Substitutions in an antibody against a bacterial ferredoxin-type protein

The target is a bacterial 2Fe-2S ferredoxin-type domain-containing protein: MAVYKVTFLPMNVTVEVDPAKFPLQEDGLPGSILDIALGNNIDLQHNCGGKCACTTCHVIVRSAAENLSKMEEDEEDRLDTAEGLTLHSRLGCQAVVGGDVVVEIPPSGRGGHKAPD

The starting antibody Fv is: VH: EVQLQESGPSLVKPSQTLSLTCSVTGDSSSSYFLSWIRKFPGNKLEYMGYIFLKRLITYHPSLKSRISITRDTSKNQHYLQLSSVTTEDTATYYCANGLPPYWGEGTLVTVSA VL: DIVLTQSPATLSVTPGDSVSLSCRASQSVDSYLHWYQQKSHESPRLLIKYASTLASGIPSRFSGSGSGTDFTLSINSVETEDFGMYFCQQSDDYFITFGGGTKLEIK

In silico complex, binder last:
Amino acid sequence: MAVYKVTFLPMNVTVEVDPAKFPLQEDGLPGSILDIALGNNIDLQHNCGGKCACTTCHVIVRSAAENLSKMEEDEEDRLDTAEGLTLHSRLGCQAVVGGDVVVEIPPSGRGGHKAPD
Amino acid sequence: EVQLQESGPSLVKPSQTLSLTCSVTGDSSSSYFLSWIRKFPGNKLEYMGYIFLKRLITYHPSLKSRISITRDTSKNQHYLQLSSVTTEDTATYYCANGLPPYWGEGTLVTVSA
Amino acid sequence: DIVLTQSPATLSVTPGDSVSLSCRASQSVDSYLHWYQQKSHESPRLLIKYASTLASGIPSRFSGSGSGTDFTLSINSVETEDFGMYFCQQSDDYFITFGGGTKLEIK
Repeated sequence: MAVYKVTFLPMNVTVEVDPAKFPLQEDGLPGSILDIALGNNIDLQHNCGGKCACTTCHVIVRSAAENLSKMEEDEEDRLDTAEGLTLHSRLGCQAVVGGDVVVEIPPSGRGGHKAPD
Repeated sequence: EVQLQESGPSLVKPSQTLSLTCSVTGDSSSSYFLSWIRKFPGNKLEYMGYIFLKRLITYHPSLKSRISITRDTSKNQHYLQLSSVTTEDTATYYCANGLPPYWGEGTLVTVSA
Repeated sequence: DIVLTQSPATLSVTPGDSVSLSCRASQSVDSYLHWYQQKSHESPRLLIKYASTLASGIPSRFSGSGSGTDFTLSINSVETEDFGMYFCQQSDDYFITFGGGTKLEIK
């Protein structure tokens, strides 16, 4: 029984997830960053409902990118249109967690249209 | 298990085009990031360029006029072409997948008259 | 280009010594800084990823620290198999760069 630690930045929240309990919610692939975020009350935008049809679930991988599922062709096509694209970007609805990982939710993905500070 | 193997000439004359092939075998979780890296005599490393996602190609600025990186997804290969080579291009050339890269075995290419 | 400056260029030590290797970036690379070891006739081997995460199969005597512009690779009690070249590499910027390397050699 593997338990994975998923850390969400900038809020610095770490959640422990059991892959046997995926999916936690209905949106995004089972065990995706989006699925986990929603199941743990972490705010992550998903305007298309986690169907790889938008980029609002964009996250930036801060460690252990190899612990996320292979990026499939549909994710590749959608992701290259993301605002603020980095070399470490994934779509949170498509990136399935298979080990410990740290991701950052960019300001546009946290439901705010202007930063508190 | 992923294996990367460089193939191509080990000796190239100045002014010619260096052409290398990277062949990938095994299941690769990093097919969205395909790279060429070289190591000069004297242990200096240079990230030459890469294909990121399907169509985002980045080249080191010093090479931009001479370098081309392409891929053939059906063959699970990506390619390096470096035109107008000089002796300063003598190096060990590595292909790589992913970031941080998973490296091939490397192939020494000597540019000599 | 983000310049990575490694120091010292050469570090001579006796097995059993503990050492620290420095990598300094010309601008912040956040935590997207990786460390490699390369021995003669081998491909580079990933030691530390994302500044401080030990890569799979790497002995715990290796550790990394730092963020932003100043990074350190530490080797606690150097073993004879540790001699070789050490490189840092940043992946924050689209123009990916390496440091110039530190040669770790036996005194």

The site combines acidic helical residues (Glu76, Asp77, Asp80), a loop from Leu85 to His88, and a patch around Arg62. Target residues have no prefix; antibody residues carry H: (heavy) or L: (light) and are numbered sequentially along each chain.

Nothing here rests on measurement: all structures and outcomes are predictions. Each variant is built from and compared with the template, the best design so far, and its substitutions are kept only if it replaces that template.

Problem: What follows from lysine in place of H:Phe52, serine in place of L:Tyr32 and histidine in place of L:Ser91?

Solution: Predicted affinity is much lower. In the template, H:Phe52 lies against Leu85, Thr86 and Leu87, L:Tyr32 hydrogen-bonds to Val61 and Arg62, and the L:Ser91 backbone bonds to His88. Removing two interface rings is plausibly costly, but the variant cannot be placed reliably.

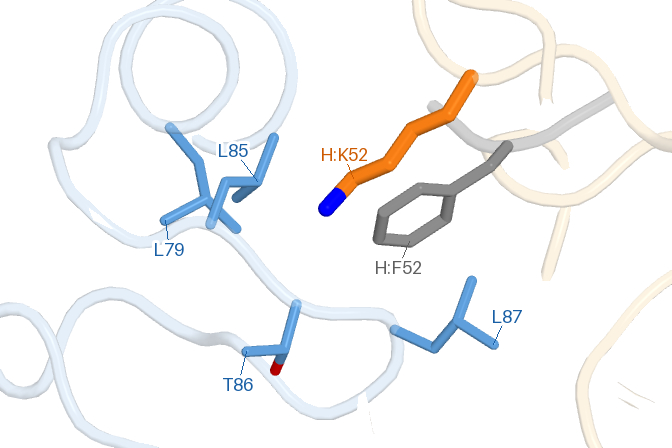
Lysine (orange) in place of H:Phe52 (gray), with target Leu85, Thr86 and Leu87 (blue). Dashes in these pictures mark polar contacts in a single prediction; some don't hold up in repeat predictions, and the text doesn't count them.

Problem: What about alanine in place of H:Ser31, phenylalanine of H:Leu56, histidine of L:Tyr32 and proline of L:Tyr94?

Solution: These are predicted to diminish binding. L:His32 keeps the His88 contact but loses Val61 and Arg62, perhaps for lack of reach. Proline gives up a hydrogen bond to the Leu85 backbone and most contact with Leu87.

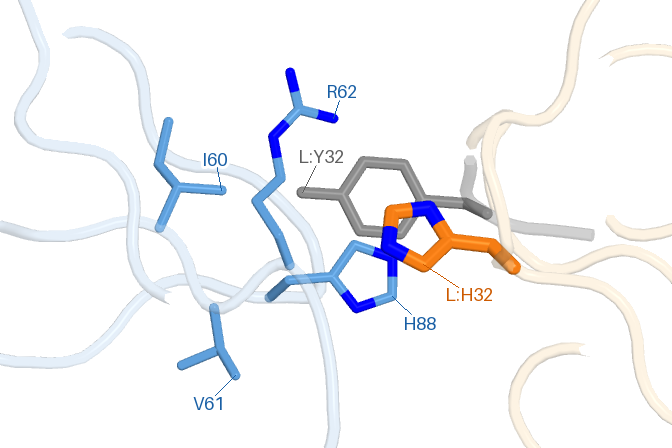
Histidine in place of L:Tyr32, with Val61, Arg62 and His88.

Problem: How do tryptophan in place of H:Tyr32, arginine of H:Lys54 and asparagine of L:Tyr32 fare?

Solution: Predicted affinity is lower. Tryptophan gains a hydrogen bond to Glu76 but leaves Met71, and arginine keeps only the Asp77 salt bridge, dropping Glu73. The small L:Asn32 merely grazes Arg62 and His88.

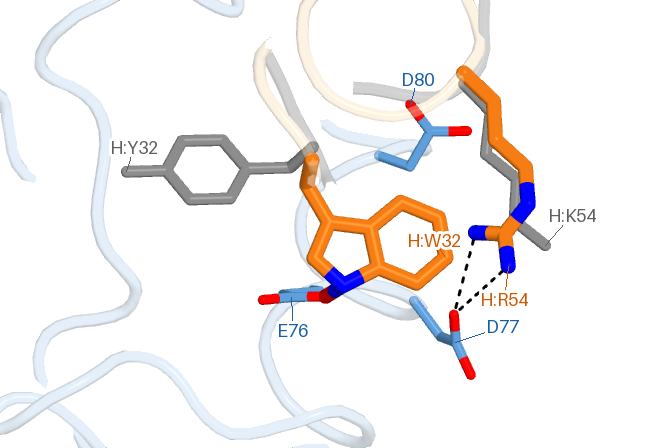
Arginine in place of H:Lys54 and tryptophan of H:Tyr32, with Glu76, Asp77 and Asp80.

Problem: What happens with tyrosine in place of H:Ser28, lysine of H:Tyr32 and phenylalanine of L:Ser31?

Solution: The variant has lower predicted affinity. Lysine trades Met71 packing for a Glu76 salt bridge, and neither new ring finds much to touch. The contacts offer no clear explanation.

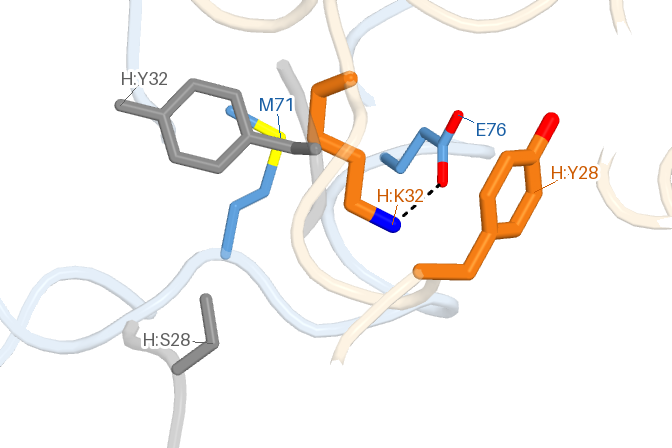
Lysine in place of H:Tyr32 and tyrosine of H:Ser28, with Met71 and Glu76.

Problem: What about tyrosine in place of H:Ser28, tryptophan of H:Tyr32 and alanine of H:Leu53?

Solution: Binding is predicted to diminish. H:Leu53 nestles among Met71, Glu76, Leu79, Asp80 and Leu85, a space alanine cannot fill. Since tryptophan preserves the tyrosine's contacts, the missing leucine is the likeliest cause.

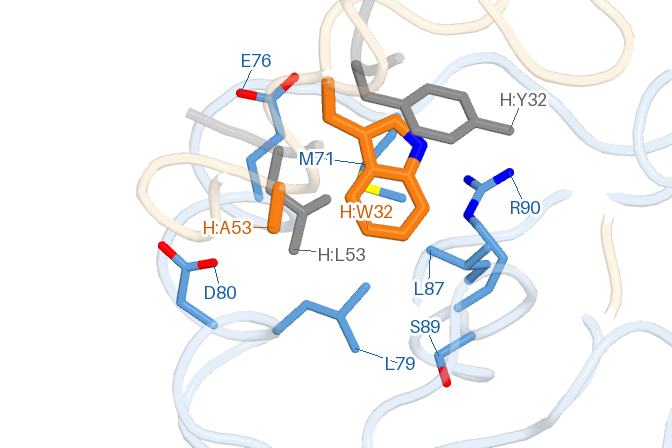
Alanine in place of H:Leu53 and tryptophan of H:Tyr32, with Met71, Glu76 and Leu79.

Problem: What comes of glycine in place of H:Ser29, lysine of H:Phe52 and serine of H:Leu53?

Solution: Predicted affinity is lower. Lysine and serine both bond to Asp80, but H:Arg55 loses its salt bridge there and glycine scarcely reaches Lys70. The polar gains apparently cannot repay lost packing against Met71, Leu79 and Leu85.

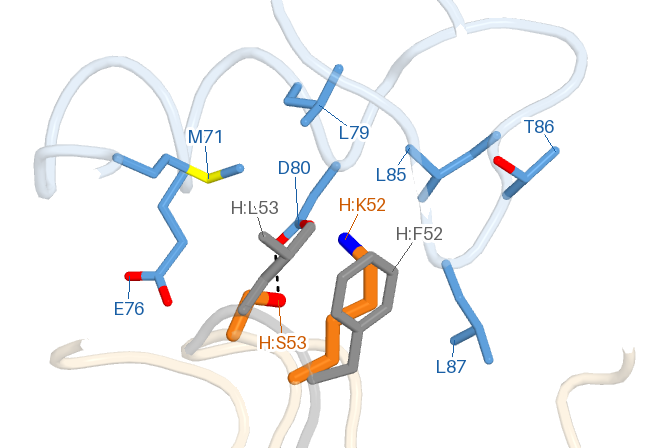
Serine in place of H:Leu53 and lysine of H:Phe52, with Leu79, Asp80 and Leu85.

Problem: How do tyrosine in place of H:Phe52, phenylalanine of L:Tyr32, aspartate of L:Ser91 and serine of L:Asp92 fare?

Solution: They are predicted to boost binding, and this variant becomes the template. H:Tyr52 retains the ring's packing and adds a hydrogen bond to the Thr86 backbone, while L:Asp91 adds one to His88. L:Phe32 loses its hydrogen bonds but still covers Arg62 and His88, suggesting that the ring matters more than the hydroxyl.

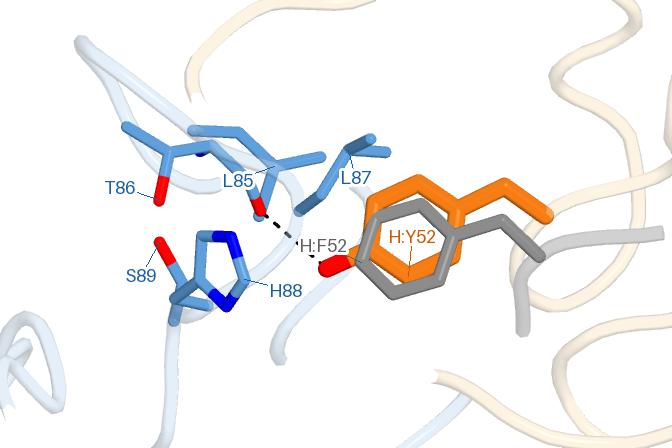
Tyrosine in place of H:Phe52, with Leu85, Thr86 and Leu87.

Problem: What follows from arginine in place of H:Phe33, tryptophan of H:Leu34 and threonine of L:Asp30?

Solution: Predicted affinity is far lower. Leu87 loses packing from H:33 and H:Leu99, and the salt bridge from L:30 to Arg62 disappears. Tryptophan makes no lasting target contact, but its bulk may disturb the antibody's own loops.

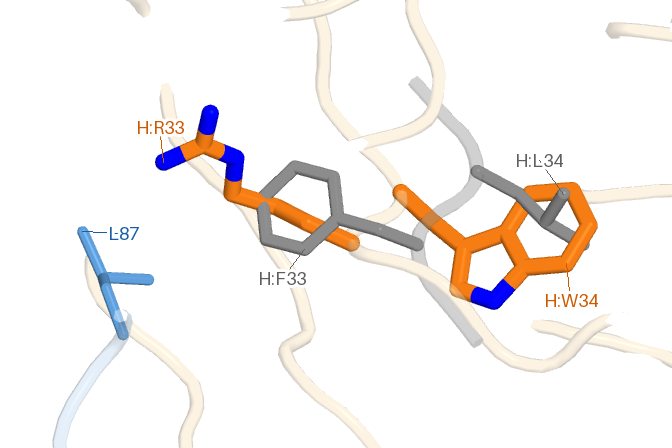
Arginine in place of H:Phe33 and tryptophan of H:Leu34, with Leu87.

Problem: What about asparagine in place of H:Tyr32, glutamate of H:Pro101 and aspartate of L:Ser31?

Solution: Predicted affinity is higher, so all three enter the template. Asparagine hydrogen-bonds to Glu76, and aspartate exchanges a bond to the Arg62 backbone for one to Ala64. H:Lys54 and H:Arg55 gain backbone bonds to Asp80. Together these may outweigh the lost Thr86 bond and Glu73 salt bridge; H:Glu101 has no steady target partner.

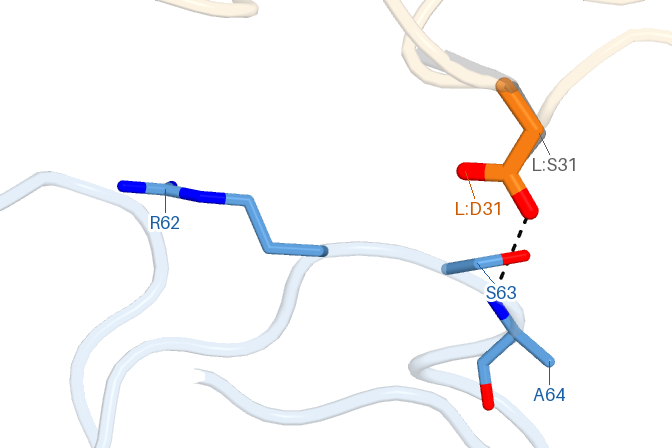
Aspartate in place of L:Ser31, with Arg62, Ser63 and Ala64.

Problem: What happens with arginine in place of H:Phe33, threonine of L:Asp30 and glutamate of L:Tyr94?

Solution: The combination is predicted to boost binding and becomes the template. Arginine now rests against Leu87, threonine bonds to the Arg62 backbone, and H:Tyr52 bonds to the Leu87 backbone, although L:94 loses its contacts. The earlier setback with this arginine and threonine may therefore stem from H:Trp34, though other positions differ too.

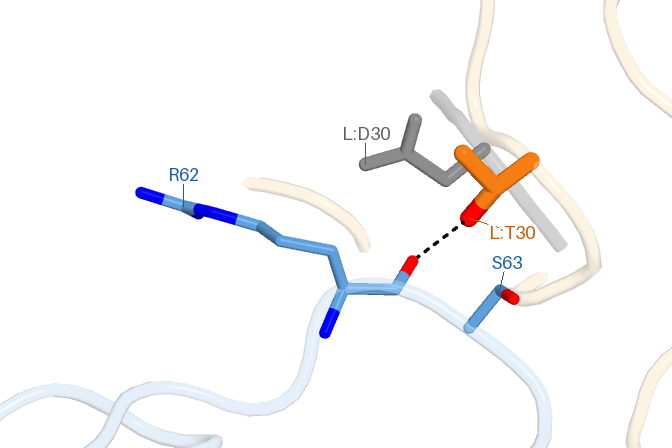
Threonine in place of L:Asp30, with Arg62 and Ser63.

Problem: What comes of isoleucine in place of H:Tyr52, leucine of H:Arg55, phenylalanine of L:Asp31 and threonine of L:Tyr50?

Solution: Predicted affinity is much lower, with no trustworthy model of the complex. The first three positions hydrogen-bond to target backbone in the template, which nonpolar side chains cannot do, and L:Tyr50 leans on Glu66.

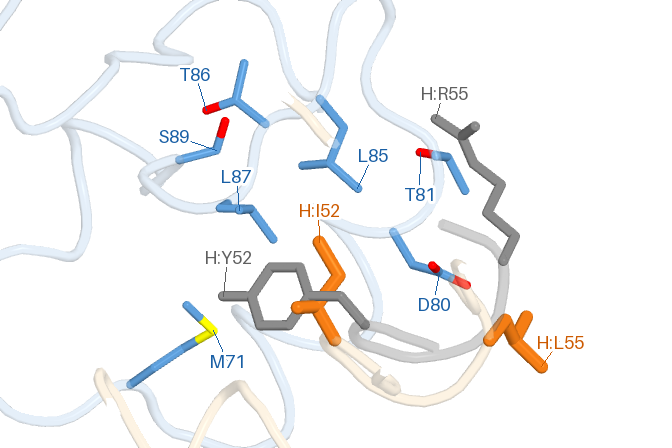
Isoleucine in place of H:Tyr52 and leucine of H:Arg55, with Asp80, Thr86 and Leu87.

Problem: How do tyrosine in place of H:Leu53, proline of H:Arg55 and serine of L:Phe32 fare?

Solution: They are predicted to diminish binding sharply, and the new contacts are uncertain. Tyrosine may crowd the space beside Leu79, proline lacks a backbone NH to offer Asp80, and serine has no ring for Arg62 and His88.

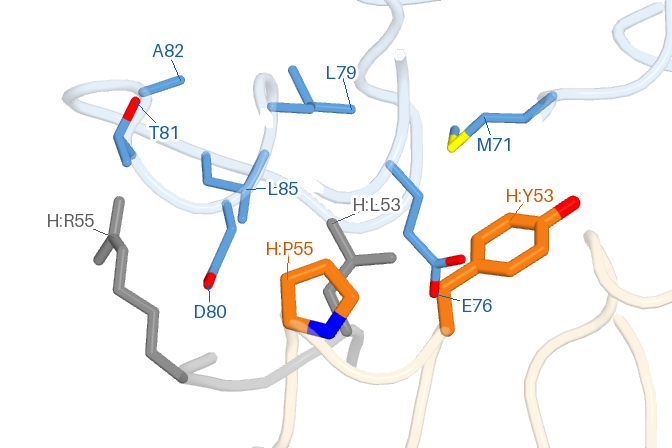
Tyrosine in place of H:Leu53 and proline of H:Arg55, with Leu79, Asp80 and Ala82.

Problem: What about tyrosine in place of H:Arg33, leucine of L:Phe32 and aspartate of L:Ser92?

Solution: Predicted affinity is far lower. Leucine reaches His88 but not Arg62. The new tyrosine still meets Leu87, yet H:Tyr52 loses its hydrogen bond there. These modest changes only partly explain so large a drop.

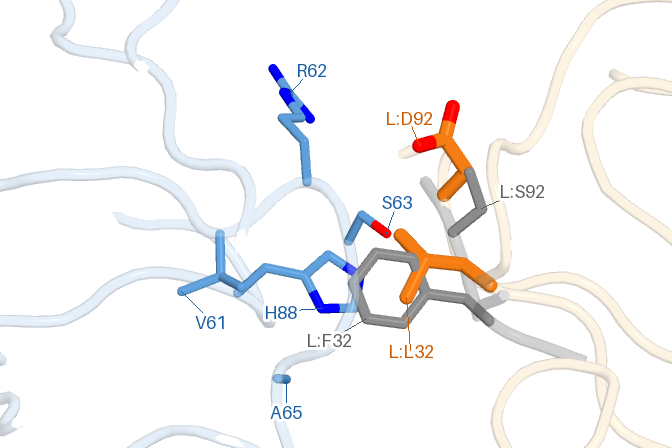
Leucine in place of L:Phe32 and aspartate of L:Ser92, with Arg62 and His88.

Problem: What follows from lysine in place of both H:Tyr50 and L:Ile96, with tyrosine in place of H:Arg55?

Solution: Binding is predicted to diminish greatly. Leu87 loses packing from both lysine positions and from H:Arg33, which pairs with Glu76 instead. Two added charges probably suit this hydrophobic spot poorly. H:Tyr55 also forfeits the hydrogen bonds to Asp80 and Ala82.

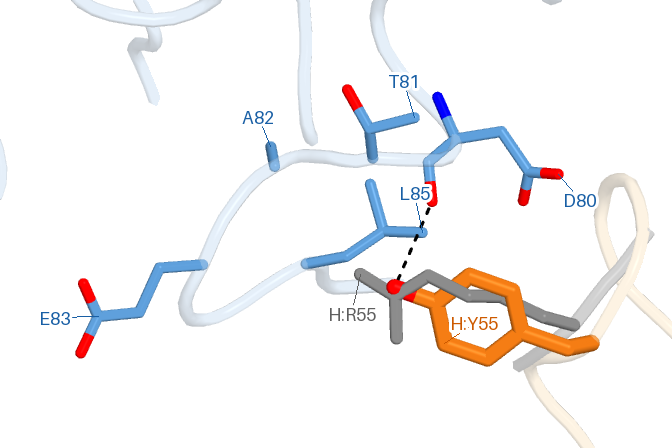
Tyrosine in place of H:Arg55, with Asp80 and Ala82.

Problem: What happens with aspartate in place of H:Arg33, tyrosine of H:Arg55 and threonine of H:Leu56?

Solution: Predicted affinity is lower. Aspartate, perhaps too short and polar, leaves Leu87, and threonine keeps Leu85 but not Thr86. Tyrosine still bonds to Asp80 through its own backbone, but lacks arginine's bonds to the Asp80 and Ala82 backbones.

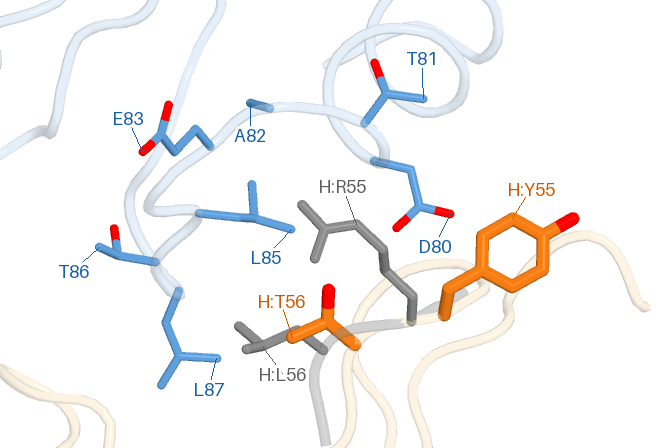
Tyrosine in place of H:Arg55 and threonine of H:Leu56, with Asp80, Ala82 and Thr86.

Problem: What about tyrosine in place of H:Asn32, isoleucine of L:Thr30, asparagine of L:Asp31 and arginine of L:Asp91?

Solution: The variant has much lower predicted affinity and no dependable docking position. The replaced residues hydrogen-bond to Glu76, Arg62, Ala64 and His88, respectively, so several polar anchors are at risk together.

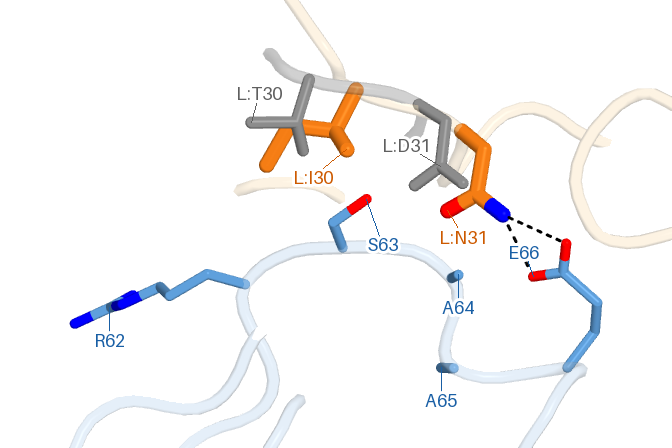
Isoleucine in place of L:Thr30 and asparagine of L:Asp31, with Arg62, Ser63 and Ala64.

Problem: What comes of phenylalanine in place of both H:Tyr50 and H:Arg55, with glutamate in place of H:Tyr52?

Solution: This is predicted to diminish binding steeply. H:Phe50 preserves its Leu87 contact, so the other two seem likelier causes. Glutamate only brushes Leu87, H:Phe55 loses the bonds to target backbone, and neighbouring residues lose contacts with Asp77, Leu79 and Leu85.

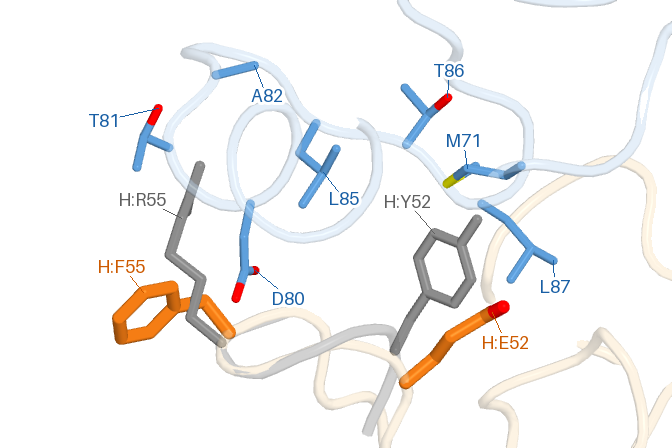
Phenylalanine in place of H:Arg55 and glutamate of H:Tyr52, with Asp80, Ala82 and Leu87.

Problem: How does valine in place of both H:Leu56 and L:Ile96 fare, with serine in place of L:Asp31?

Solution: Predicted affinity is far lower. Each valine is one carbon shorter, apparently enough to loosen packing along Leu85, Thr86 and Leu87. Serine bonds to the Arg62 backbone instead of Ala64, while H:Asn32 and H:Arg55 lose hydrogen bonds. New salt bridges to Glu73 and Asp80 do not compensate.

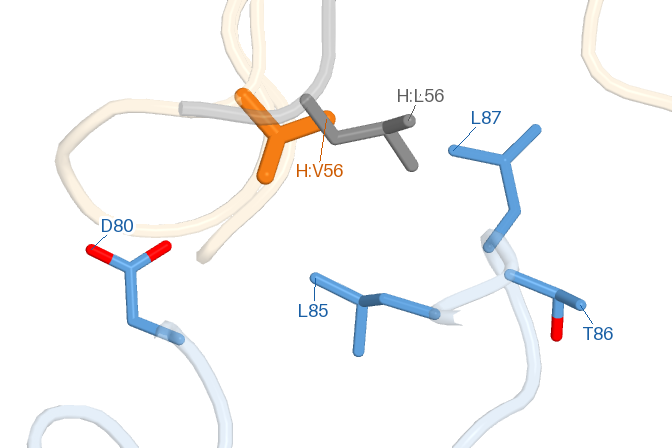
Valine in place of H:Leu56, with Asp80, Leu85 and Thr86.

The best design has far higher predicted affinity than the start. It carries H:Asn32, H:Arg33, H:Tyr52, H:Glu101, L:Thr30, L:Asp31, L:Phe32, L:Asp91, L:Ser92 and L:Glu94: VH: EVQLQESGPSLVKPSQTLSLTCSVTGDSSSSNRLSWIRKFPGNKLEYMGYIYLKRLITYHPSLKSRISITRDTSKNQHYLQLSSVTTEDTATYYCANGLPEYWGEGTLVTVSA VL: DIVLTQSPATLSVTPGDSVSLSCRASQSVTDFLHWYQQKSHESPRLLIKYASTLASGIPSRFSGSGSGTDFTLSINSVETEDFGMYFCQQDSDEFITFGGGTKLEIK

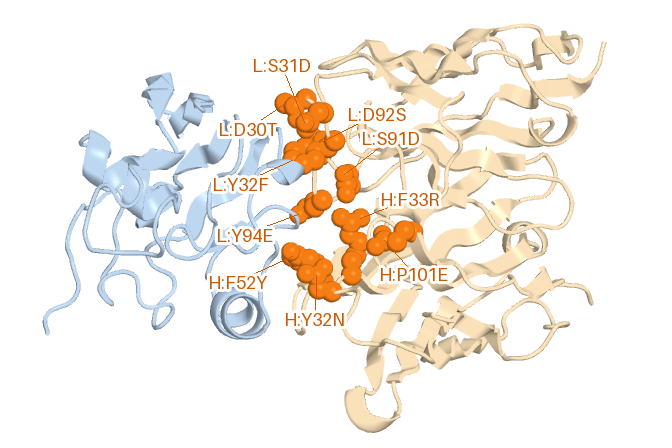
The final complex, with the target pale blue, the antibody pale orange and the substituted side chains as orange spheres.

The predictions favor an interface carried by the second heavy-chain binding loop: an aromatic ring at H:52 against Thr86 and Leu87, leucines at H:53 and H:56 beside Leu85, lysine at H:54 for Asp77, and arginine at H:55 for the Asp80 and Ala82 backbones. H:Tyr50, H:Arg33 and L:Ile96 complete the packing around Leu87. They also favor a six-membered aromatic ring at L:32 over Arg62 and His88, and short hydrogen-bonding residues at H:32, L:30, L:31 and L:91.

Because substitutions come in groups, each preference is an inference. With that caution, the predictions argue against shrinking the interface leucines or L:Ile96, charging H:50, H:52 or L:96, enlarging H:34, and giving up close packing for extra salt bridges.